# Mutating a nanobody against UDP-2,3-diacylglucosamine hydrolase

The nanobody covers a largely helical surface of UDP-2,3-diacylglucosamine hydrolase from Pseudomonadota, where aromatic and aliphatic side chains lie among charged ones. All structures and outcomes here come from computer prediction, and real binding may differ.

Target: MSAPPSWTAIDFISDLHLSSAAPKTFDAFAQHMLRTEAQAVFILGDFFELWVGDDSRAGDFESQCVEVLTDAASRRTVAFMSGNRDFLVGTQMLTTCGVMALTDPTVLDAFGERLLLTHGDALCLTDLPYQQFRQIVRGEAWQQEFLAKPLSERRSLGGRMRNESEARKRLHTESDWVDIDTACAVSWMHEAATPTMIHGHTHRPATEAMAPGYTRWVLSDWDLDTPGQAPRAQVLRWQRGGLSRRAPSSAADAPRDISSVSVVVS

Starting nanobody: QVQLVESGGGLVQAGGSLRLSCAASRSSFRRLIIGWYRQAPGKQRELVADINTYGSTEYADSVKGRFTIARDNAKNTAYLQMNSLKPEDTAVYYCNALYPRIPGYFLWGQGTQVTVSS

Structure prediction before any mutation:
Amino acid sequence: MSAPPSWTAIDFISDLHLSSAAPKTFDAFAQHMLRTEAQAVFILGDFFELWVGDDSRAGDFESQCVEVLTDAASRRTVAFMSGNRDFLVGTQMLTTCGVMALTDPTVLDAFGERLLLTHGDALCLTDLPYQQFRQIVRGEAWQQEFLAKPLSERRSLGGRMRNESEARKRLHTESDWVDIDTACAVSWMHEAATPTMIHGHTHRPATEAMAPGYTRWVLSDWDLDTPGQAPRAQVLRWQRGGLSRRAPSSAADAPRDISSVSVVVS
Amino acid sequence: QVQLVESGGGLVQAGGSLRLSCAASRSSFRRLIIGWYRQAPGKQRELVADINTYGSTEYADSVKGRFTIARDNAKNTAYLQMNSLKPEDTAVYYCNALYPRIPGYFLWGQGTQVTVSS
């Protein structure tokens, strides 16, 4: 896809894992979306800790997320691709918020450069059980059967996933996630004629060469709610001249002037 | 593919105890979050107990203090000890497995009937 010439800054975020159990992380996201200077924000998956279907968007926490996303999309472009936690985010949710759907991968052309955007989970090839199950749950037949279950049953997953995540954090153990496969990633970048890849999923922010002429930027996860750990959140900003990592915009930053929002048909 | 088989259901008087078992068919059991759901006639299926891959447990308020979930990874088996049973605990009990890296991977057993008489 090509960015409009009027875009001078683009933000990339991923792996916020938003839930009702992470109010500080949610607040940091809401403040960033209110105050960022970027004309576009691209969400590269695992924005929600869990999404169980678009009928859940009326829930107490989910409706707060809808409000923040809808407001943000009225002022700037918001784009979304799903990760392994929120692959059930569908057309009803995105259309309700005014958020643009992205394919995974997506090529973004801006500032005379090309970026390859992915969540990154598809490239974790050595995790064979994950790849097998990923193929199943991304299938239409499986999703139709799951979404036909009562919403209360689908929502019970949230508590079980939170119990797993909280136990992992208390033990300070690493995730079972594996890194992306370098050769496969370089093959994707070569076929797409993209010298730079941005991905999330691994929760290990880094900037590094994949091969001569090919570089990756790994997005940070967000977590401002785990006791006993330093708060973690990061935005990757793209401007003419390059990418930079920065803290999310905060309440101390001046908000964007939304009173000057205009609808121009051009 | 993992398969789940429940056992240990039956008829018991109020105040009695039962122990349900959930046996898994494959060695991947230790990577699964195991839960017990129940479904009473005319009601939706509800989660009553959960044990994660680290051994941490959660319970529905209606069963706290009466039910205990445990797992034996060497035997690929999870257990639900149900004490001080009440007539309102009457339901079909289902074992469920969840792979935490793909939360939509959601496997059910066939269920076992528990009936608590007054």

Numbering runs sequentially along each chain, not by an antibody scheme. The binder's CDR3 lies against target Tyr130, Phe133 and Met161, while CDR2 follows the helix bearing target Arg160 and Glu164. Each round mutates the parent, the best design so far.

Round 1. For the N96E/P100W/I102L variant, predicted affinity falls far below the parent's. In CDR3, Glu96 trades hydrogen bonds to target Arg160 for a salt bridge, Trp100 reaches target Arg168 and Asp176, and Leu102 spreads over more surface. The framework loses polar links to target Ser152, Glu153 and Ser156, but the contacts do not clearly explain so large a drop.

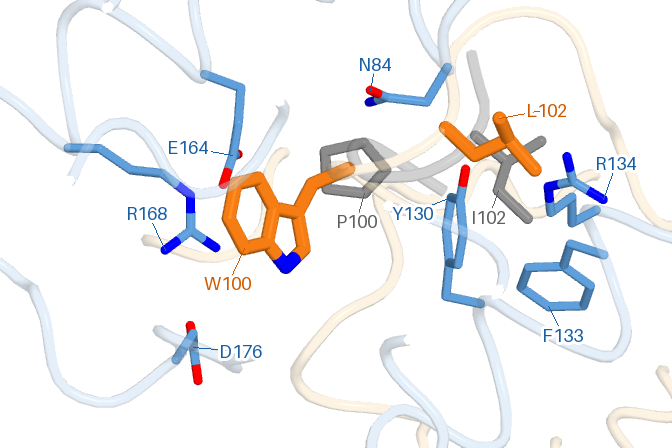
I102L and P100W near target Tyr130, Phe133, Arg168 and Asp176, with old side chains gray, new ones orange and target residues blue. Dashes in these pictures mark polar contacts in a single prediction; the text follows the consensus of the predictions, so the two can differ.

Round 2. The change is R31L/L98R, and the modelled hold on the target is much looser. No reliable pose emerges. In the parent, CDR1's Arg31 has no steady partner, whereas CDR3's Leu98 rests on target Leu157, Arg160 and Met161. An arginine there would plausibly suit neither the hydrophobic neighbors nor the positive charge.

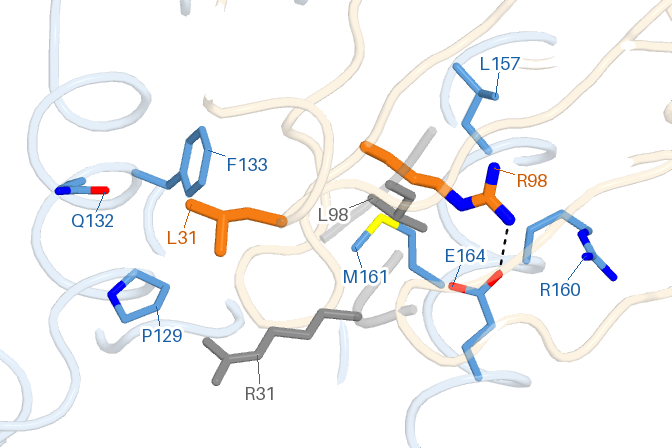
L98R and R31L with target Phe133, Leu157, Arg160 and Met161.

Round 3. Computed affinity following A97P/I102P/Y105W turns out much lower, with no dependable placement of the binder. Ile102 and Tyr105 both lean on target Phe133 in the parent, while Ala97 makes no lasting contact. The added prolines may distort CDR3, though the tryptophan's effect cannot be separated from theirs.

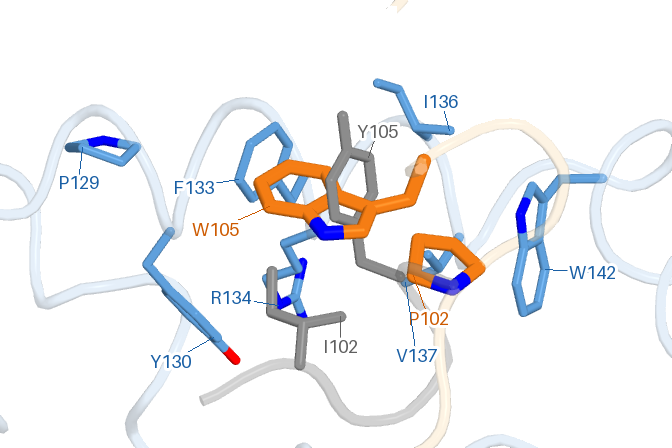
I102P and Y105W, overlaid on the parent's pose, near target Tyr130, Phe133 and Ile136.

Round 4. Against the parent, I34E/N52A/F106E loses heavily on predicted affinity, and its pose is uncertain. Ala52 cannot keep asparagine's hydrogen bond to the backbone of target Asn163, and Glu106 removes a ring from target Phe146 and Leu157. Ile34 only grazes the target and probably points into the nanobody's core, where a charge would be costly.

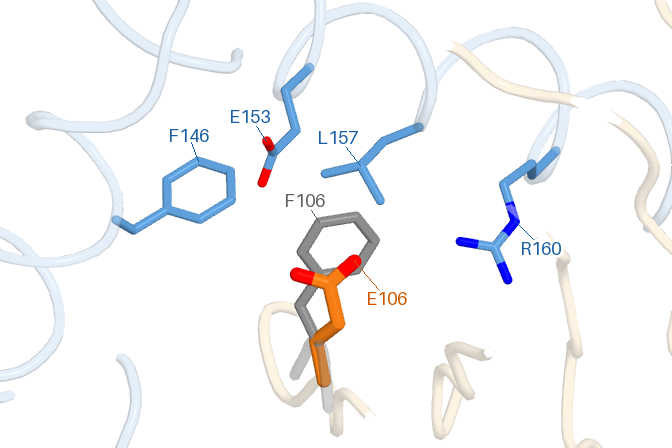
F106E, overlaid on the parent's pose, near target Phe146, Glu153 and Leu157.

Round 5. Should the binder carry I33Y/S56E/F106Y, its affinity is expected to fall sharply. Again the model cannot settle on a pose. Tyr33 may crowd the spot where isoleucine meets target Glu164, CDR2's Glu56 brings negative charge toward the same helix, and Tyr106 adds a hydroxyl to a hydrophobic contact. The starting design remains the parent.

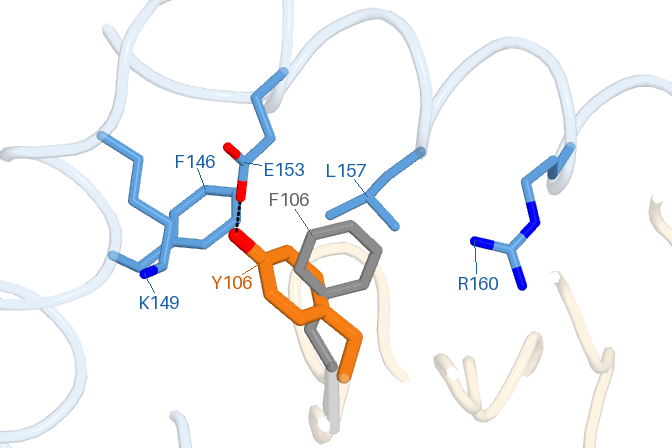
F106Y with target Phe146, Lys149 and Leu157.

Round 6. With Y99F/R101E, predicted affinity rises, and this variant becomes the parent. Tyr99 only brushed the target, but Phe99 settles against target Tyr130 and Phe133, an aromatic patch likely to suit a nonpolar ring. Glu101 keeps its backbone hydrogen bond to target Asn84 and rests on Tyr130. It now faces a like charge in target Asp127, but binder Arg31 takes over that salt bridge, perhaps offsetting the cost.

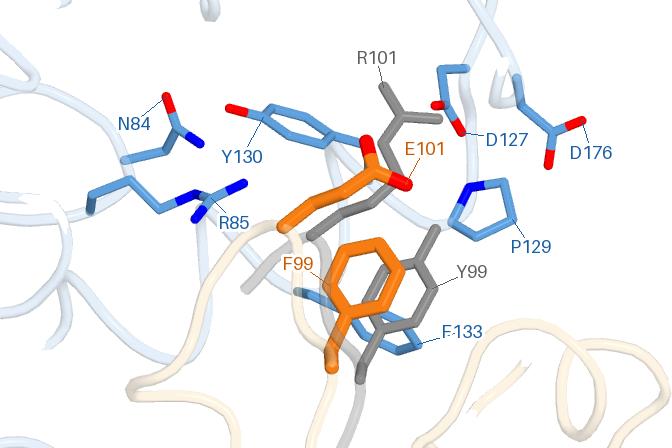
R101E and Y99F near target Asn84, Asp127, Tyr130 and Phe133.

Round 7. The change L32F/S56V/P103V gives a tighter modelled hold and is carried forward. CDR1's Phe32 reaches target Phe133, where leucine had no steady contact. Val103 nestles among target Leu50, Phe87, Leu88 and Met161 and forms a backbone hydrogen bond with target Asn84, plausibly using the amide hydrogen that proline lacks. Val56, like the serine before it, only skims the surface.

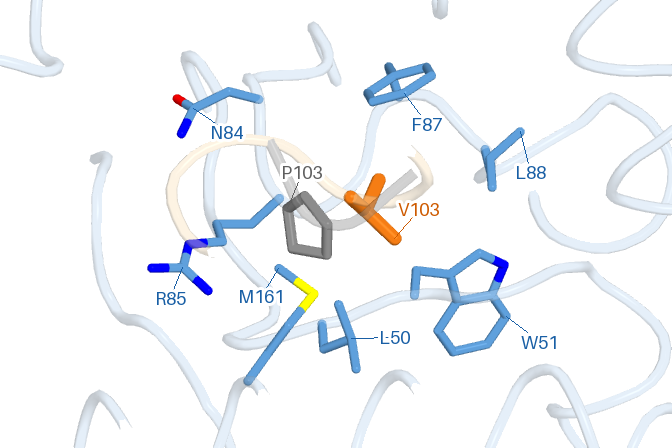
P103V among target Leu50, Asn84, Phe87, Leu88 and Met161.

Round 8. Computed affinity after F32Y/D50Q/E58Q turns out far lower, and no trustworthy pose is found. Neutral Gln50 cannot reproduce CDR2's salt bridge to target Arg160, a likely cost. However, the mutations also alter the ring touching target Phe133 and the glutamate hydrogen-bonded to target Asn163, so the cause remains open.

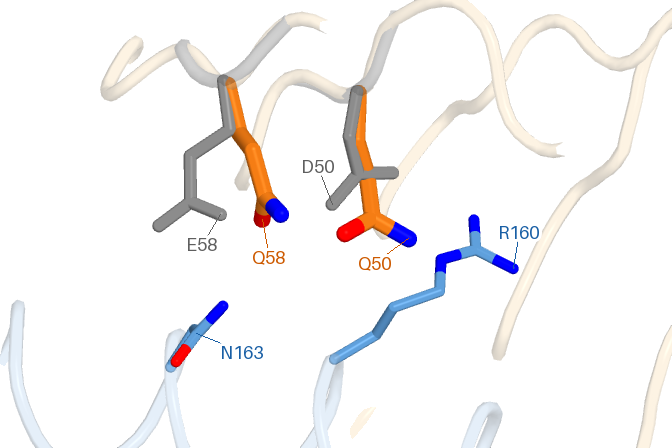
E58Q and D50Q, overlaid on the parent's pose, beside target Arg160 and Asn163.

Round 9. Against the parent, I33E/L98F/G104N loses by a wide margin on predicted affinity. Glu33 gives up isoleucine's packing on target Arg160 and hardly meets the like-charged Glu164. Phe98 keeps target Met161 but loses Leu157 and Arg160, suggesting that the ring fits less well than leucine. Asn104 touches target Phe146 in place of glycine's backbone hydrogen bond to target Trp142.

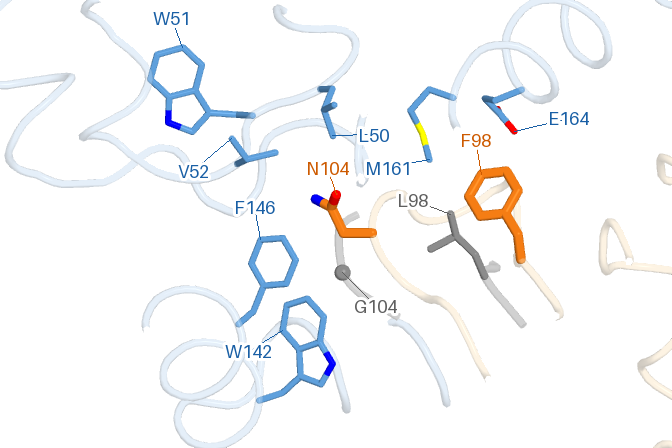
G104N and L98F near target Trp142, Phe146 and Met161.

Round 10. Should the binder carry N52T/P100A/F106E, its affinity is expected to rise, making this the new parent. Thr52 sits against target Glu164 and Ala167, which asparagine only grazed, and Ala100 preserves proline's contacts. Glu106 exchanges aromatic packing for a salt bridge with target Lys149. F106E also appeared in round 4, so a combination's outcome need not apply to each of its mutations.

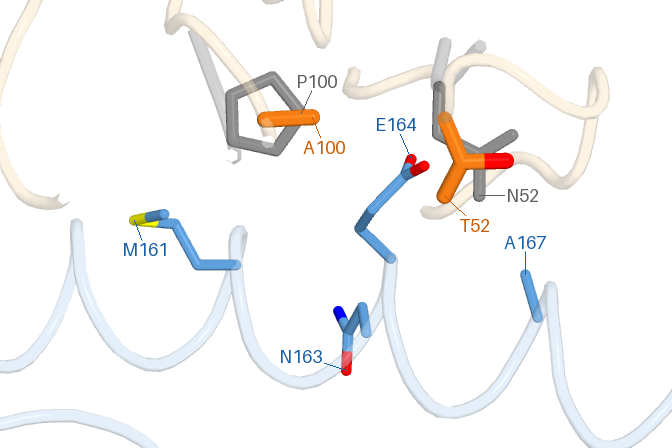
P100A and N52T beside target Met161, Glu164 and Ala167.

Round 11. For I33V/V56Y/N96S, predicted affinity falls relative to the parent. The shorter Val33 no longer reaches target Met161, which may leave a gap. Ser96 keeps the hydrogen bond to target Arg160, and Tyr56 still meets only target Ala167 despite its bulk. CDR1 also loses polar links to target Gln132 and Asp176.

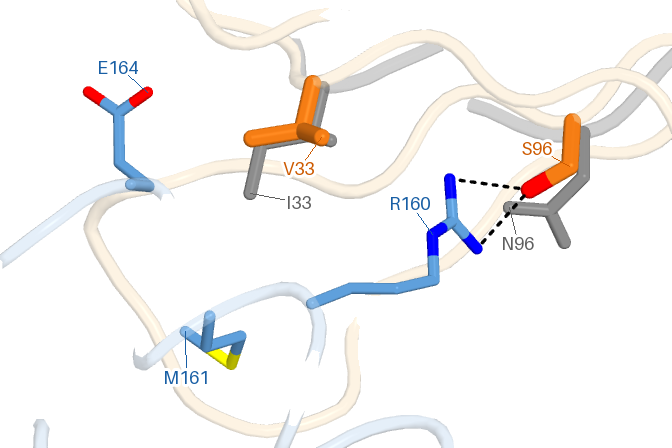
I33V and N96S near target Arg160, Met161 and Glu164.

Round 12. The change S28I/F32W/Y105V leaves the modelled hold about the same, so the parent is kept. Trp32 and Val105 both maintain contact with target Phe133, although Val105 loses target Ile136 and Val137, and CDR1's Ile28 leaves target Pro129. This patch seems to tolerate hydrophobic side chains of different sizes.

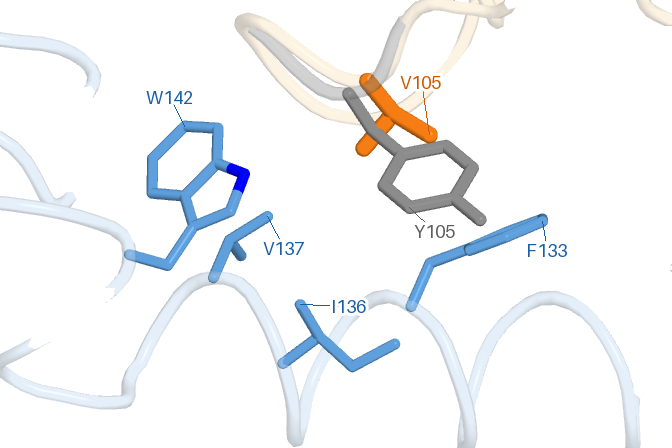
Y105V beside target Phe133, Ile136 and Val137.

Round 13. Computed affinity following S28I/F99L/Y105E turns out lower. Ile28 now touches target Pro129 and Phe133, but Leu99 loses the ring's contact with target Tyr130. Glu105 hydrogen-bonds to target Trp142 while placing a charge against hydrophobic Phe133 and Val137, probably a poor trade. Binder Val103 also loses its backbone bond to target Asn84.

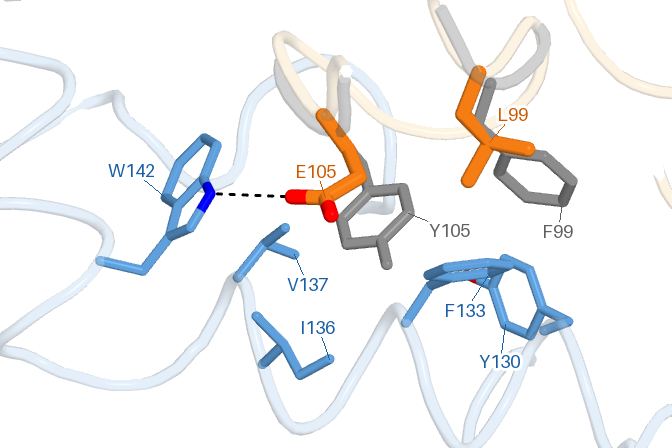
Y105E and F99L near target Tyr130, Phe133, Val137 and Trp142.

Round 14. Against the parent, S28T/T53K/E106G loses on predicted affinity. Thr28 stays on target Pro129. CDR2's Lys53 gains a salt bridge to target Asp176 but gives up threonine's hydrogen bonds to target Glu164, and Gly106 drops the bridge to target Lys149. The new charge pairing apparently does not repay these losses.

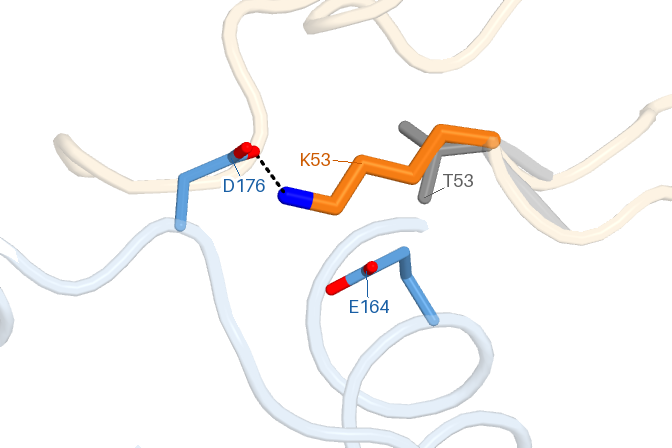
T53K with target Glu164 and Asp176.

Round 15. Should the binder carry I102K/Y105E, its affinity is expected to fall steeply. Ile102 lay among target Phe87, Tyr130, Phe133, Arg134 and Val137, whereas Lys102 keeps only Phe133. Glu105 has no steady partner, and binder Phe32 leaves Phe133 too. Charges seem ill suited to this largely hydrophobic patch.

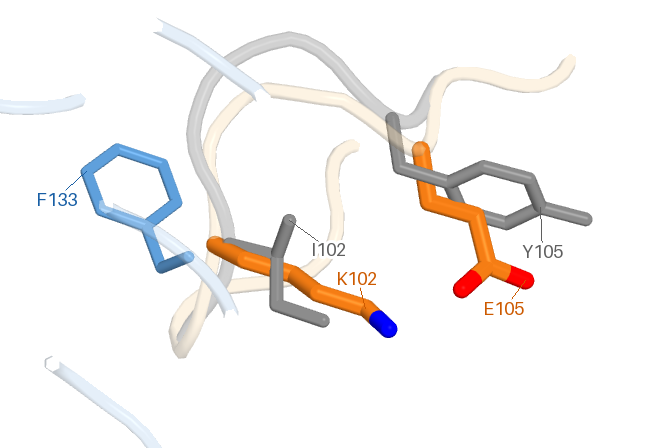
I102K and Y105E near target Phe133, with the parent overlaid on the variant's pose.

The best design overall comes from round 10 and carries L32F/N52T/S56V/Y99F/P100A/R101E/P103V/F106E. It has a confidently modelled interface and is predicted to bind far better than the start.

Final nanobody: QVQLVESGGGLVQAGGSLRLSCAASRSSFRRFIIGWYRQAPGKQRELVADITTYGVTEYADSVKGRFTIARDNAKNTAYLQMNSLKPEDTAVYYCNALFAEIVGYELWGQGTQVTVSS

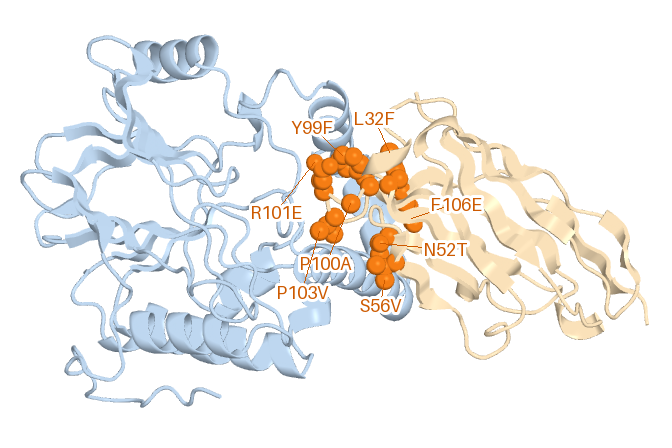
The final complex, with the target pale blue, the binder pale orange and side chains that differ from the start as orange spheres.

No mutation is tested alone, so individual preferences are inferences. The predictions favor hydrophobic cover for target Tyr130 and Phe133, supplied by aromatic rings at binder positions 32 and 99, Ile102 and a large or small hydrophobic residue at 105. They also favor aliphatic side chains at binder positions 33, 98 and 103 around target Met161, with a backbone at 103 free to bond with target Asn84.

Polar partners complete the modelled interface: binder Asp50 and Asn96 for target Arg160, Thr53 for target Glu164, Glu106 for target Lys149, and Arg30 and Arg31 for target Asp176 and Asp127. The predictions discourage combinations that put charges at binder positions 33, 34, 98, 102 or 105, add prolines at 97 and 102, or remove the acid at 50.